Substitutions in a nanobody against a putative venom gland protein of Megacormus gertschi

The target, a putative venom gland protein from Megacormus gertschi: MKVFLTAALIAFVCATTQAFTDKETHEMFCSIPDPLAARWIDCIIKDAPESISKITGIIFECVDKYWEVTGPGDSILGVICYPEIVEDPNVKDCVEEKGKDLPHPSTEELQSMEEKIGPCFASAK

The starting nanobody binder, numbered sequentially along its chain: QVQLVESGGGSVQAGGSLRLSCAASGTTISTYVMGWFRQAPGKEREGVAALRAIDSIAYYADSVKGRFTVSLDNAKNTVYLQMNSLKPEDTALYYCAADNRRYTSKDVNKPLKYWGQGTQVTVSA

The predicted pose of the binder on its target:
Amino acid sequence: MKVFLTAALIAFVCATTQAFTDKETHEMFCSIPDPLAARWIDCIIKDAPESISKITGIIFECVDKYWEVTGPGDSILGVICYPEIVEDPNVKDCVEEKGKDLPHPSTEELQSMEEKIGPCFASAK
Amino acid sequence: QVQLVESGGGSVQAGGSLRLSCAASGTTISTYVMGWFRQAPGKEREGVAALRAIDSIAYYADSVKGRFTVSLDNAKNTVYLQMNSLKPEDTALYYCAADNRRYTSKDVNKPLKYWGQGTQVTVSA
């Protein structure tokens, strides 16, 4: 729940133009080595329901257009942990344009992502 | 404290070549983004080239693409700008810049954190 809710909040943060909205999310991903965090996020978002994969896809597309990133997990890590990414007007404008009609994930979809947090962390190590 | 010292500027006739050097001290630049900027009298400073040191990915302004090459010598902690086929329009004060940010912007005009004092390049017709 926390990681997945955080992914949805990241999409809203990009759309609303401001920084970190959840202290727990920042602590979880930003206090560990970046390669591990990026692999962890990649695992969590893999094979996600369409409502979620649209959000993560737009983030990756918009960040990758203006910044060198290694993949979707790295782009999401940048948005969570690095203000220079989330505060970039080009990234914000891109996410706002492409994301204005995004569907909201269902409770079931959020729960399915929550179940991946533990296993994905073990796998990312 | 990061310090950047440019050298290699001078006067040259159109069609000539120059190689600028930027010696860095106070840190090892092997993980930095290095950049070259220039400012002609009465004009805004503009990005010329950028190099992501860790994997040598380089970006160039359209006006210099194919004529200028940025490179790195890790052993000397020095970045170079090889300038070929010089034009009078290349006349400017050239600055070396560096940043140790996690992510590299694809925009050569993005400002960097550390700056040298500049070296003059003058290209006569």

All structures and outcomes here come from structure prediction, and no binding was measured.

The first mutant, R52G, removes a CDR2 side chain that rests against the target's E68. In terms of predicted binding, it is superior to the starting design and becomes the current lead. G52 makes no stable contact, but the binder's I57 now meets E68, and the backbones of R102 and Y103 hydrogen-bond to the target's E84. T104 stops resting on E68, and Y103 loses a bond to the target's G78. Removing the bulky arginine may let the loops settle more favorably.

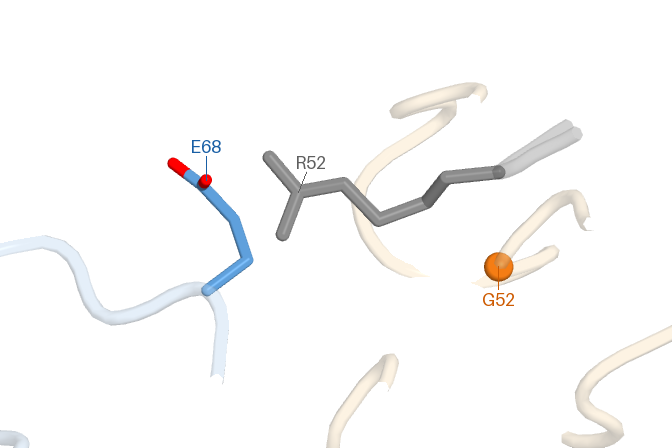
R52G near the target's E68, with the old side chain in gray, the new in orange and target residues in blue. In every panel, a dashed line is a polar contact in that particular model; the description keeps to bonds found in a majority of the models.

K106Y replaces a CDR3 lysine that forms a salt bridge with the target's D64, hydrogen-bonds to the backbone at D64 and Y66, and lies against Y66 and W67. The substitution appears highly detrimental to predicted binding. The mutant cannot be placed reliably on the target, perhaps because tyrosine has no charge to offer D64.

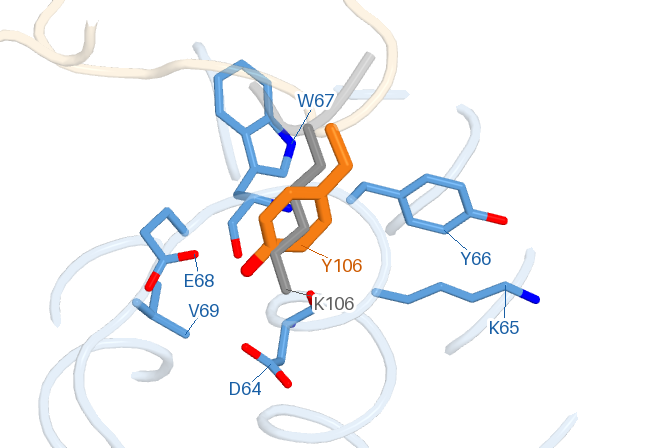
K106Y overlaid on the lead's pose, with target residues D64 to V69.

Y103I alters a CDR3 tyrosine nestled among the target's W67, V69, D74, G78, Y82 and I85, with hydrogen bonds to D74 and E84. Given this substitution, the binder is expected to bind far worse. Its position becomes uncertain. Isoleucine is hydrophobic, but probably too short to fill the pocket, and its side chain cannot hydrogen-bond to D74.

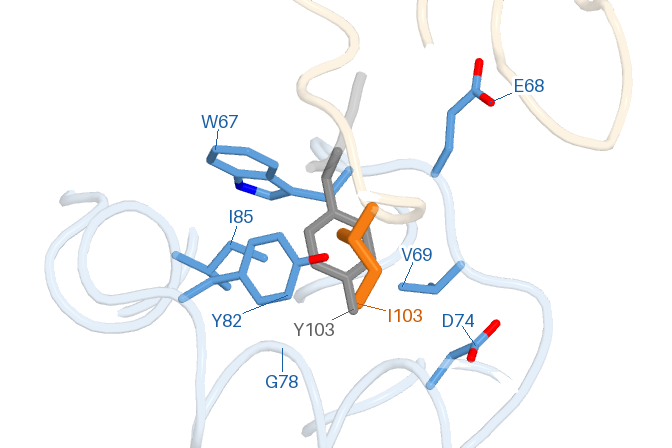
Y103I among the target's W67, V69, D74, G78, Y82 and I85.

K106S puts a small polar residue in place of the lysine that pairs with the target's D64. The binder bearing it is predicted to engage the target much less tightly than the current lead does. No dependable binding mode emerges. Serine can donate a hydrogen bond, but lacks the reach and charge that D64 seems to require.

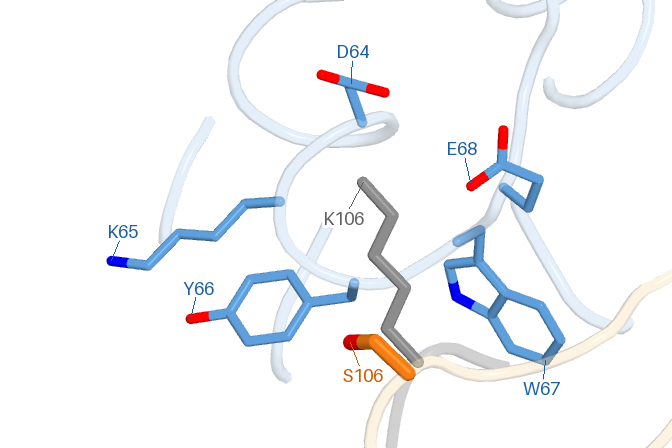
K106S overlaid on the lead's pose, with target residues D64 to E68.

Y103Q exchanges the ring lying between the target's W67 and Y82 for a flexible amide. It seems from the prediction that this mutant binds far less strongly than the current lead. The model finds no convincing arrangement, suggesting that hydrogen-bonding ability cannot replace a broad aromatic surface.

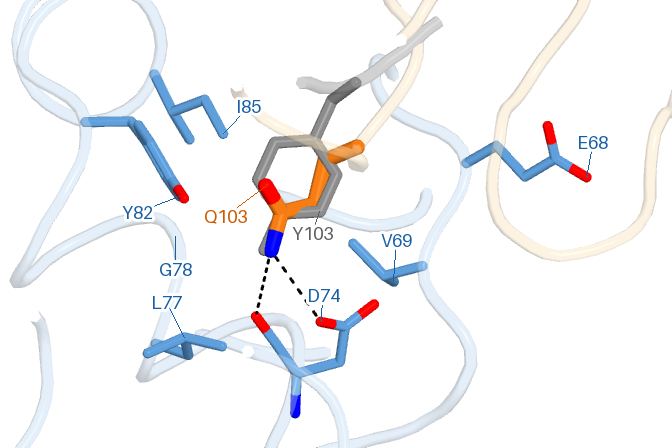
Y103Q with the target's V69, D74, G78, Y82 and I85.

K106I introduces a branched hydrocarbon where the lysine runs along the target's Y66 and W67 and pairs with D64. For modelled binding, this makes the binder greatly inferior to the current lead. The placement is again unreliable. Aromatic, small polar and aliphatic replacements all fare badly, which points to the long, positively charged side chain they lack.

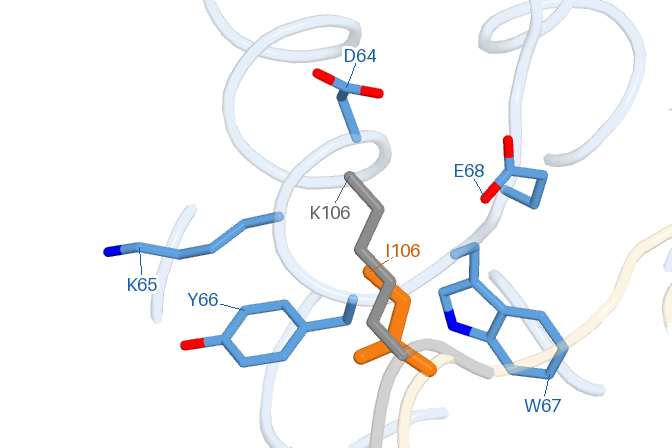
K106I beside target residues D64 to E68.

D107N neutralizes a CDR3 aspartate that only grazes the target's Y66. It appears detrimental to computed binding. The asparagine is just as peripheral, but the binder's R102 and Y103 lose their backbone bonds to the target's E84, while Y103 regains its bond to G78. The effect is presumably indirect, with the aspartate helping to hold the loop's shape.

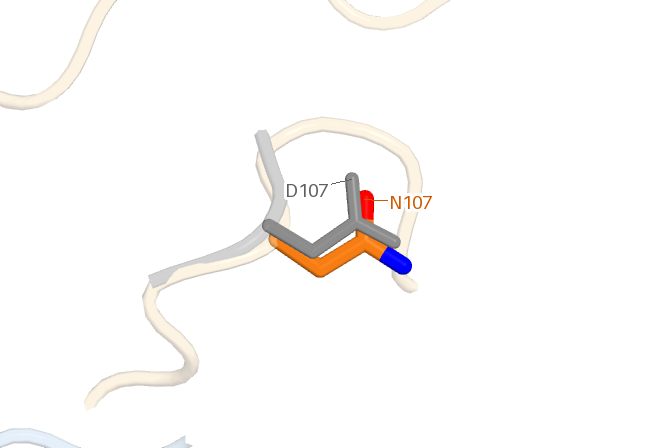
D107N, with no target residue near enough to be drawn.

S105L enlarges a CDR3 residue that sits against the target's W67. If the binder is given this leucine, it is predicted to bind much worse. L105 still touches W67, R102 leans on the target's D34, and Y103 bonds to G78. However, the binder's R101, R102 and Y103 all lose their contacts with the target's E84. The added bulk likely pushes the loop out of position.

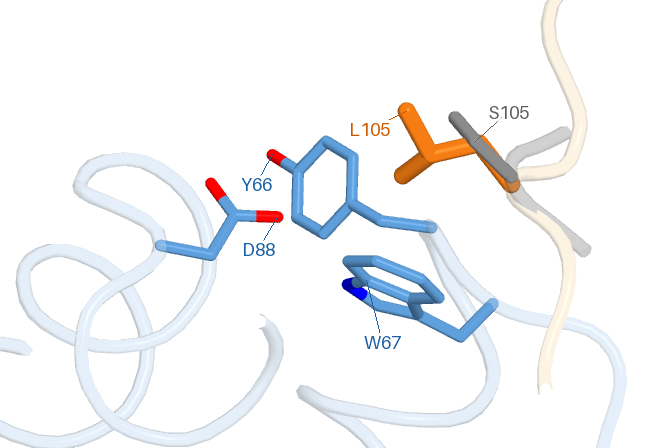
S105L with the target's Y66, W67 and D88.

R102N shortens a CDR3 arginine that forms salt bridges with the target's D34 and D74, rests on Y82 and bonds to E84 through its backbone. In the model, this mutant engages the target far less tightly than the current lead does. N102 hydrogen-bonds to D34 and Y82 and stays against the latter, but the salt bridges and the backbone bonds from positions 102 and 103 to E84 disappear. So does the bond from the binder's Y59 to the target's E68. A neutral amide seems a poor substitute for a cation beside these aspartates.

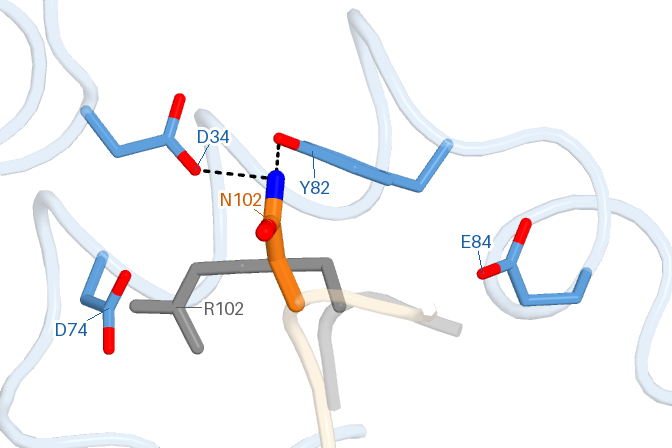
R102N with the target's D34, D74, Y82 and E84.

S56G changes a CDR2 serine that has no lasting contact with the target. The mutant is predicted to bind more strongly and becomes the current lead, carrying R52G/S56G. G56 makes no stable contact either, and the binder's R102 loses its salt bridge to the target's D74. The contacts do not explain the gain, though glycine may ease the turn in CDR2.

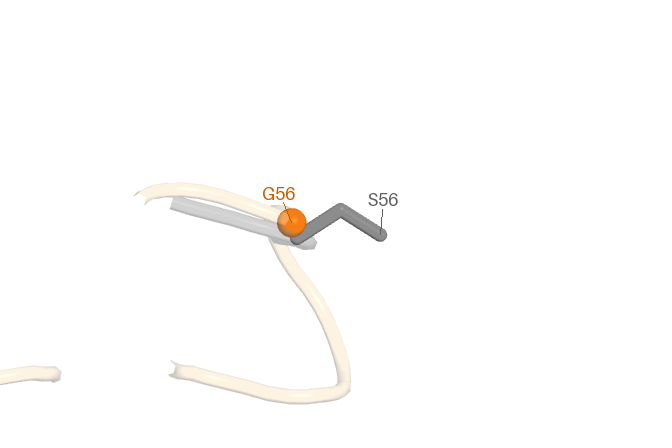
S56G, with no target residue near enough to be drawn.

T104V swaps a hydroxyl for a methyl at a CDR3 residue whose backbone hydrogen-bonds to that of the target's E68. In terms of expected binding, the mutant is inferior to the current lead. The backbone bond survives, and both V104 and K106 now touch E68, but the binder's Y59 loses its hydrogen bond to it. The glutamate may prefer a polar neighbor to extra nonpolar contact.

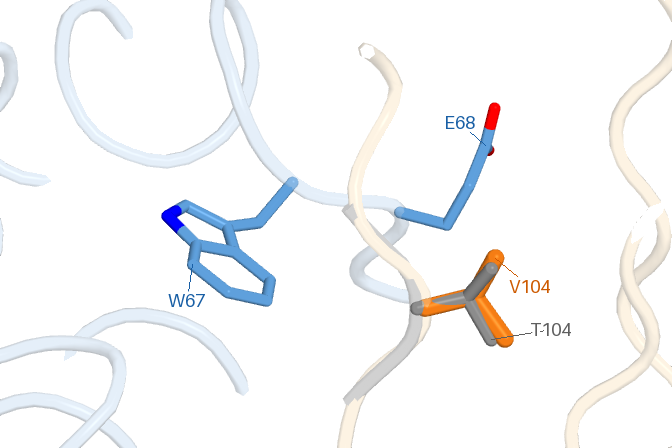
T104V beside the target's W67 and E68.

R102I replaces the arginine that, in this lead, pairs with the target's D34, rests on Y82 and bonds to E84 through its backbone. It appears severely detrimental to modelled binding. The mutant has no well-defined position, plausibly because isoleucine leaves the acidic patch without a partner.

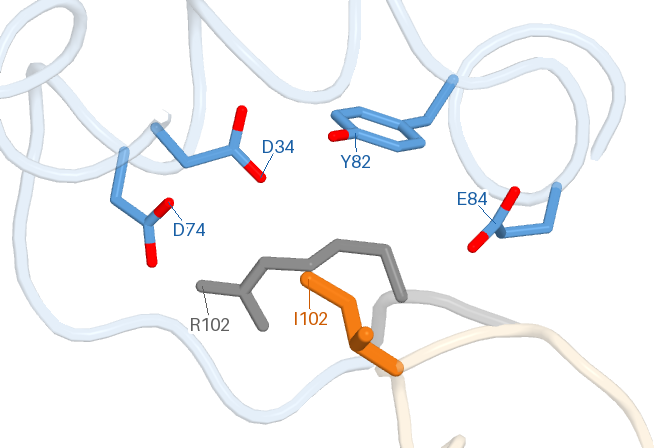
R102I overlaid on the lead's pose, with the target's D34, D74, Y82 and E84.

R101L alters the neighboring CDR3 arginine, which lies against the target's W67 and E84. With this substitution the binder is expected to bind better, and R52G/S56G/R101L becomes the current lead. L101 keeps the contact with E84 but not W67, and the binder's Y59 now rests against the target's E68. R101 formed no salt bridge, so a compact nonpolar residue may supply the useful packing without an unpaired charge.

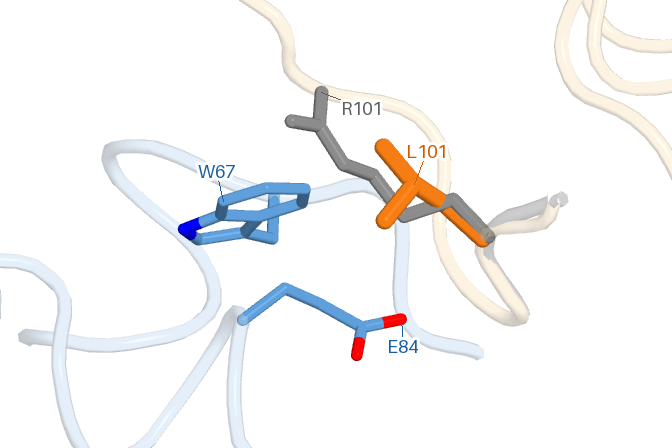
R101L with the target's W67 and E84.

K110Y changes a CDR3 lysine that leans on the target's W67. The binder bearing it is predicted to engage the target about as tightly as the current lead, which is retained. Y110 also touches W67, and nothing else shifts. A ring and a lysine's hydrocarbon stem apparently serve equally well here.

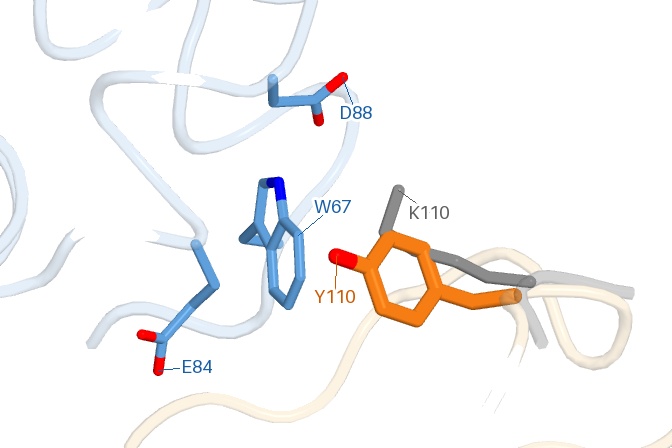
K110Y with the target's W67, E84 and D88.

R102M puts a long, neutral side chain in place of the arginine, which in this lead again bridges the target's D34 and D74. It seems that this mutant binds far less strongly in the model. M102 preserves the contact with Y82 and the backbone bond to E84, but the salt bridges vanish, as does the bond from the binder's Y103 to E84. Length and packing apparently cannot make up for the charge.

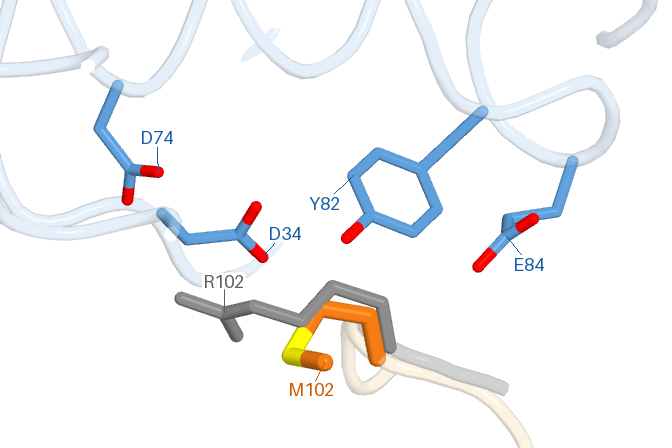
R102M with the target's D34, D74, Y82 and E84.

R102I is now made in the lead containing L101, removing the arginine that contacts the target's D34, D74 and Y82. Its predicted binding is far inferior to that of the current lead. As before, no trustworthy complex results, consistent with a need for positive charge in either background.

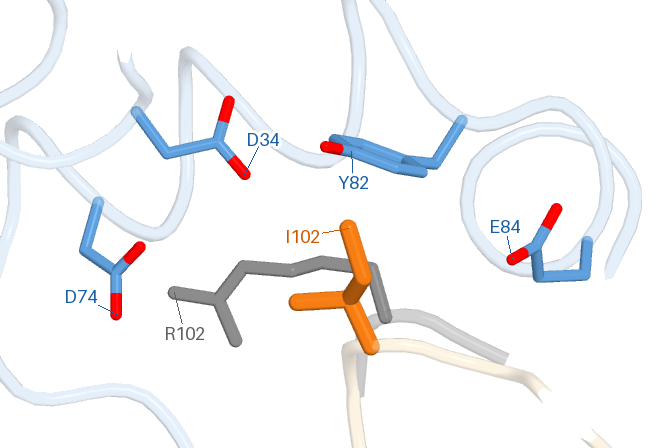
R102I in the L101 background, with the target's D34, D74, Y82 and E84.

Y103P replaces the tyrosine that fills the target's pocket and bonds to D74 and E84. It appears strongly detrimental to computed binding. The binder's placement is unresolved. Like isoleucine and glutamine, proline lacks the phenol ring, and it may also distort the loop's backbone.

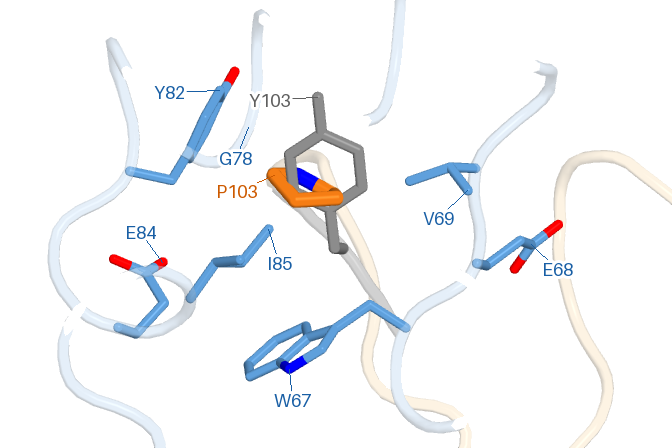
Y103P among the target's W67, V69, G78, Y82, E84 and I85.

Y103R substitutes a long cation for the same tyrosine, which hydrogen-bonds to the target's D74. Given this arginine, the binder is predicted to bind much worse. R103 forms salt bridges with the target's D34 and D74, touches W67, Y82 and I85, and bonds to the backbone of E68, while the binder's S105 bonds to the backbone of Y66. Yet the pocket contacts with V69 and G78 are lost, along with the backbone bonds to E84 and the packing of the binder's Y59 against E68. New salt bridges do not seem to compensate for the tyrosine's fit.

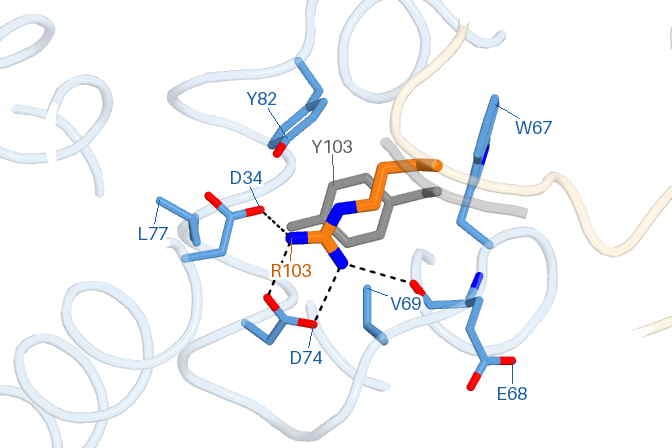
Y103R with the target's D34, W67, E68, V69, D74 and Y82.

The best design overall is R52G/S56G/R101L, which has a confidently modelled interface and is predicted to bind far better than the starting nanobody.

Its sequence is: QVQLVESGGGSVQAGGSLRLSCAASGTTISTYVMGWFRQAPGKEREGVAALGAIDGIAYYADSVKGRFTVSLDNAKNTVYLQMNSLKPEDTALYYCAADNLRYTSKDVNKPLKYWGQGTQVTVSA

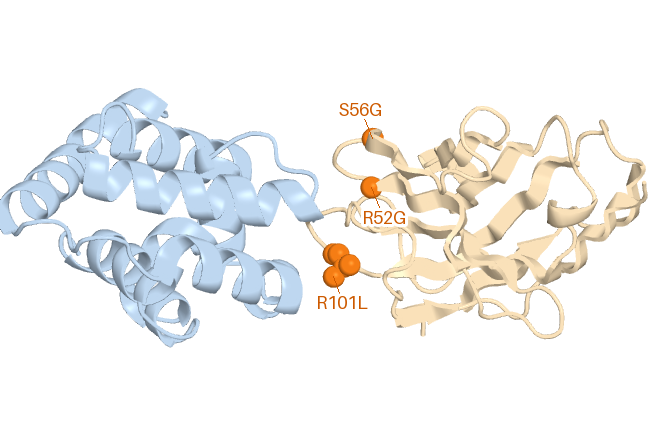
The final complex, with the target in pale blue, the binder in pale orange and the side chains that differ from the start as orange spheres.

The predictions favor a binder whose CDR3 presents arginine at 102 to the target's D34 and D74, tyrosine at 103 to the pocket lined by W67, V69, G78, Y82 and I85, and lysine at 106 to D64. Every replacement tried at these positions is heavily penalized. Backbone bonds to the target's Y66, E68 and E84 support these anchors, as do the binder's I57 and Y59 at E68.

Around this core, the models prefer glycine at binder positions 52 and 56 and leucine at 101, and accept lysine or tyrosine at 110. They advise against removing the charge at 102, 106 or 107, losing the ring at 103, making 104 nonpolar, or adding bulk at 105.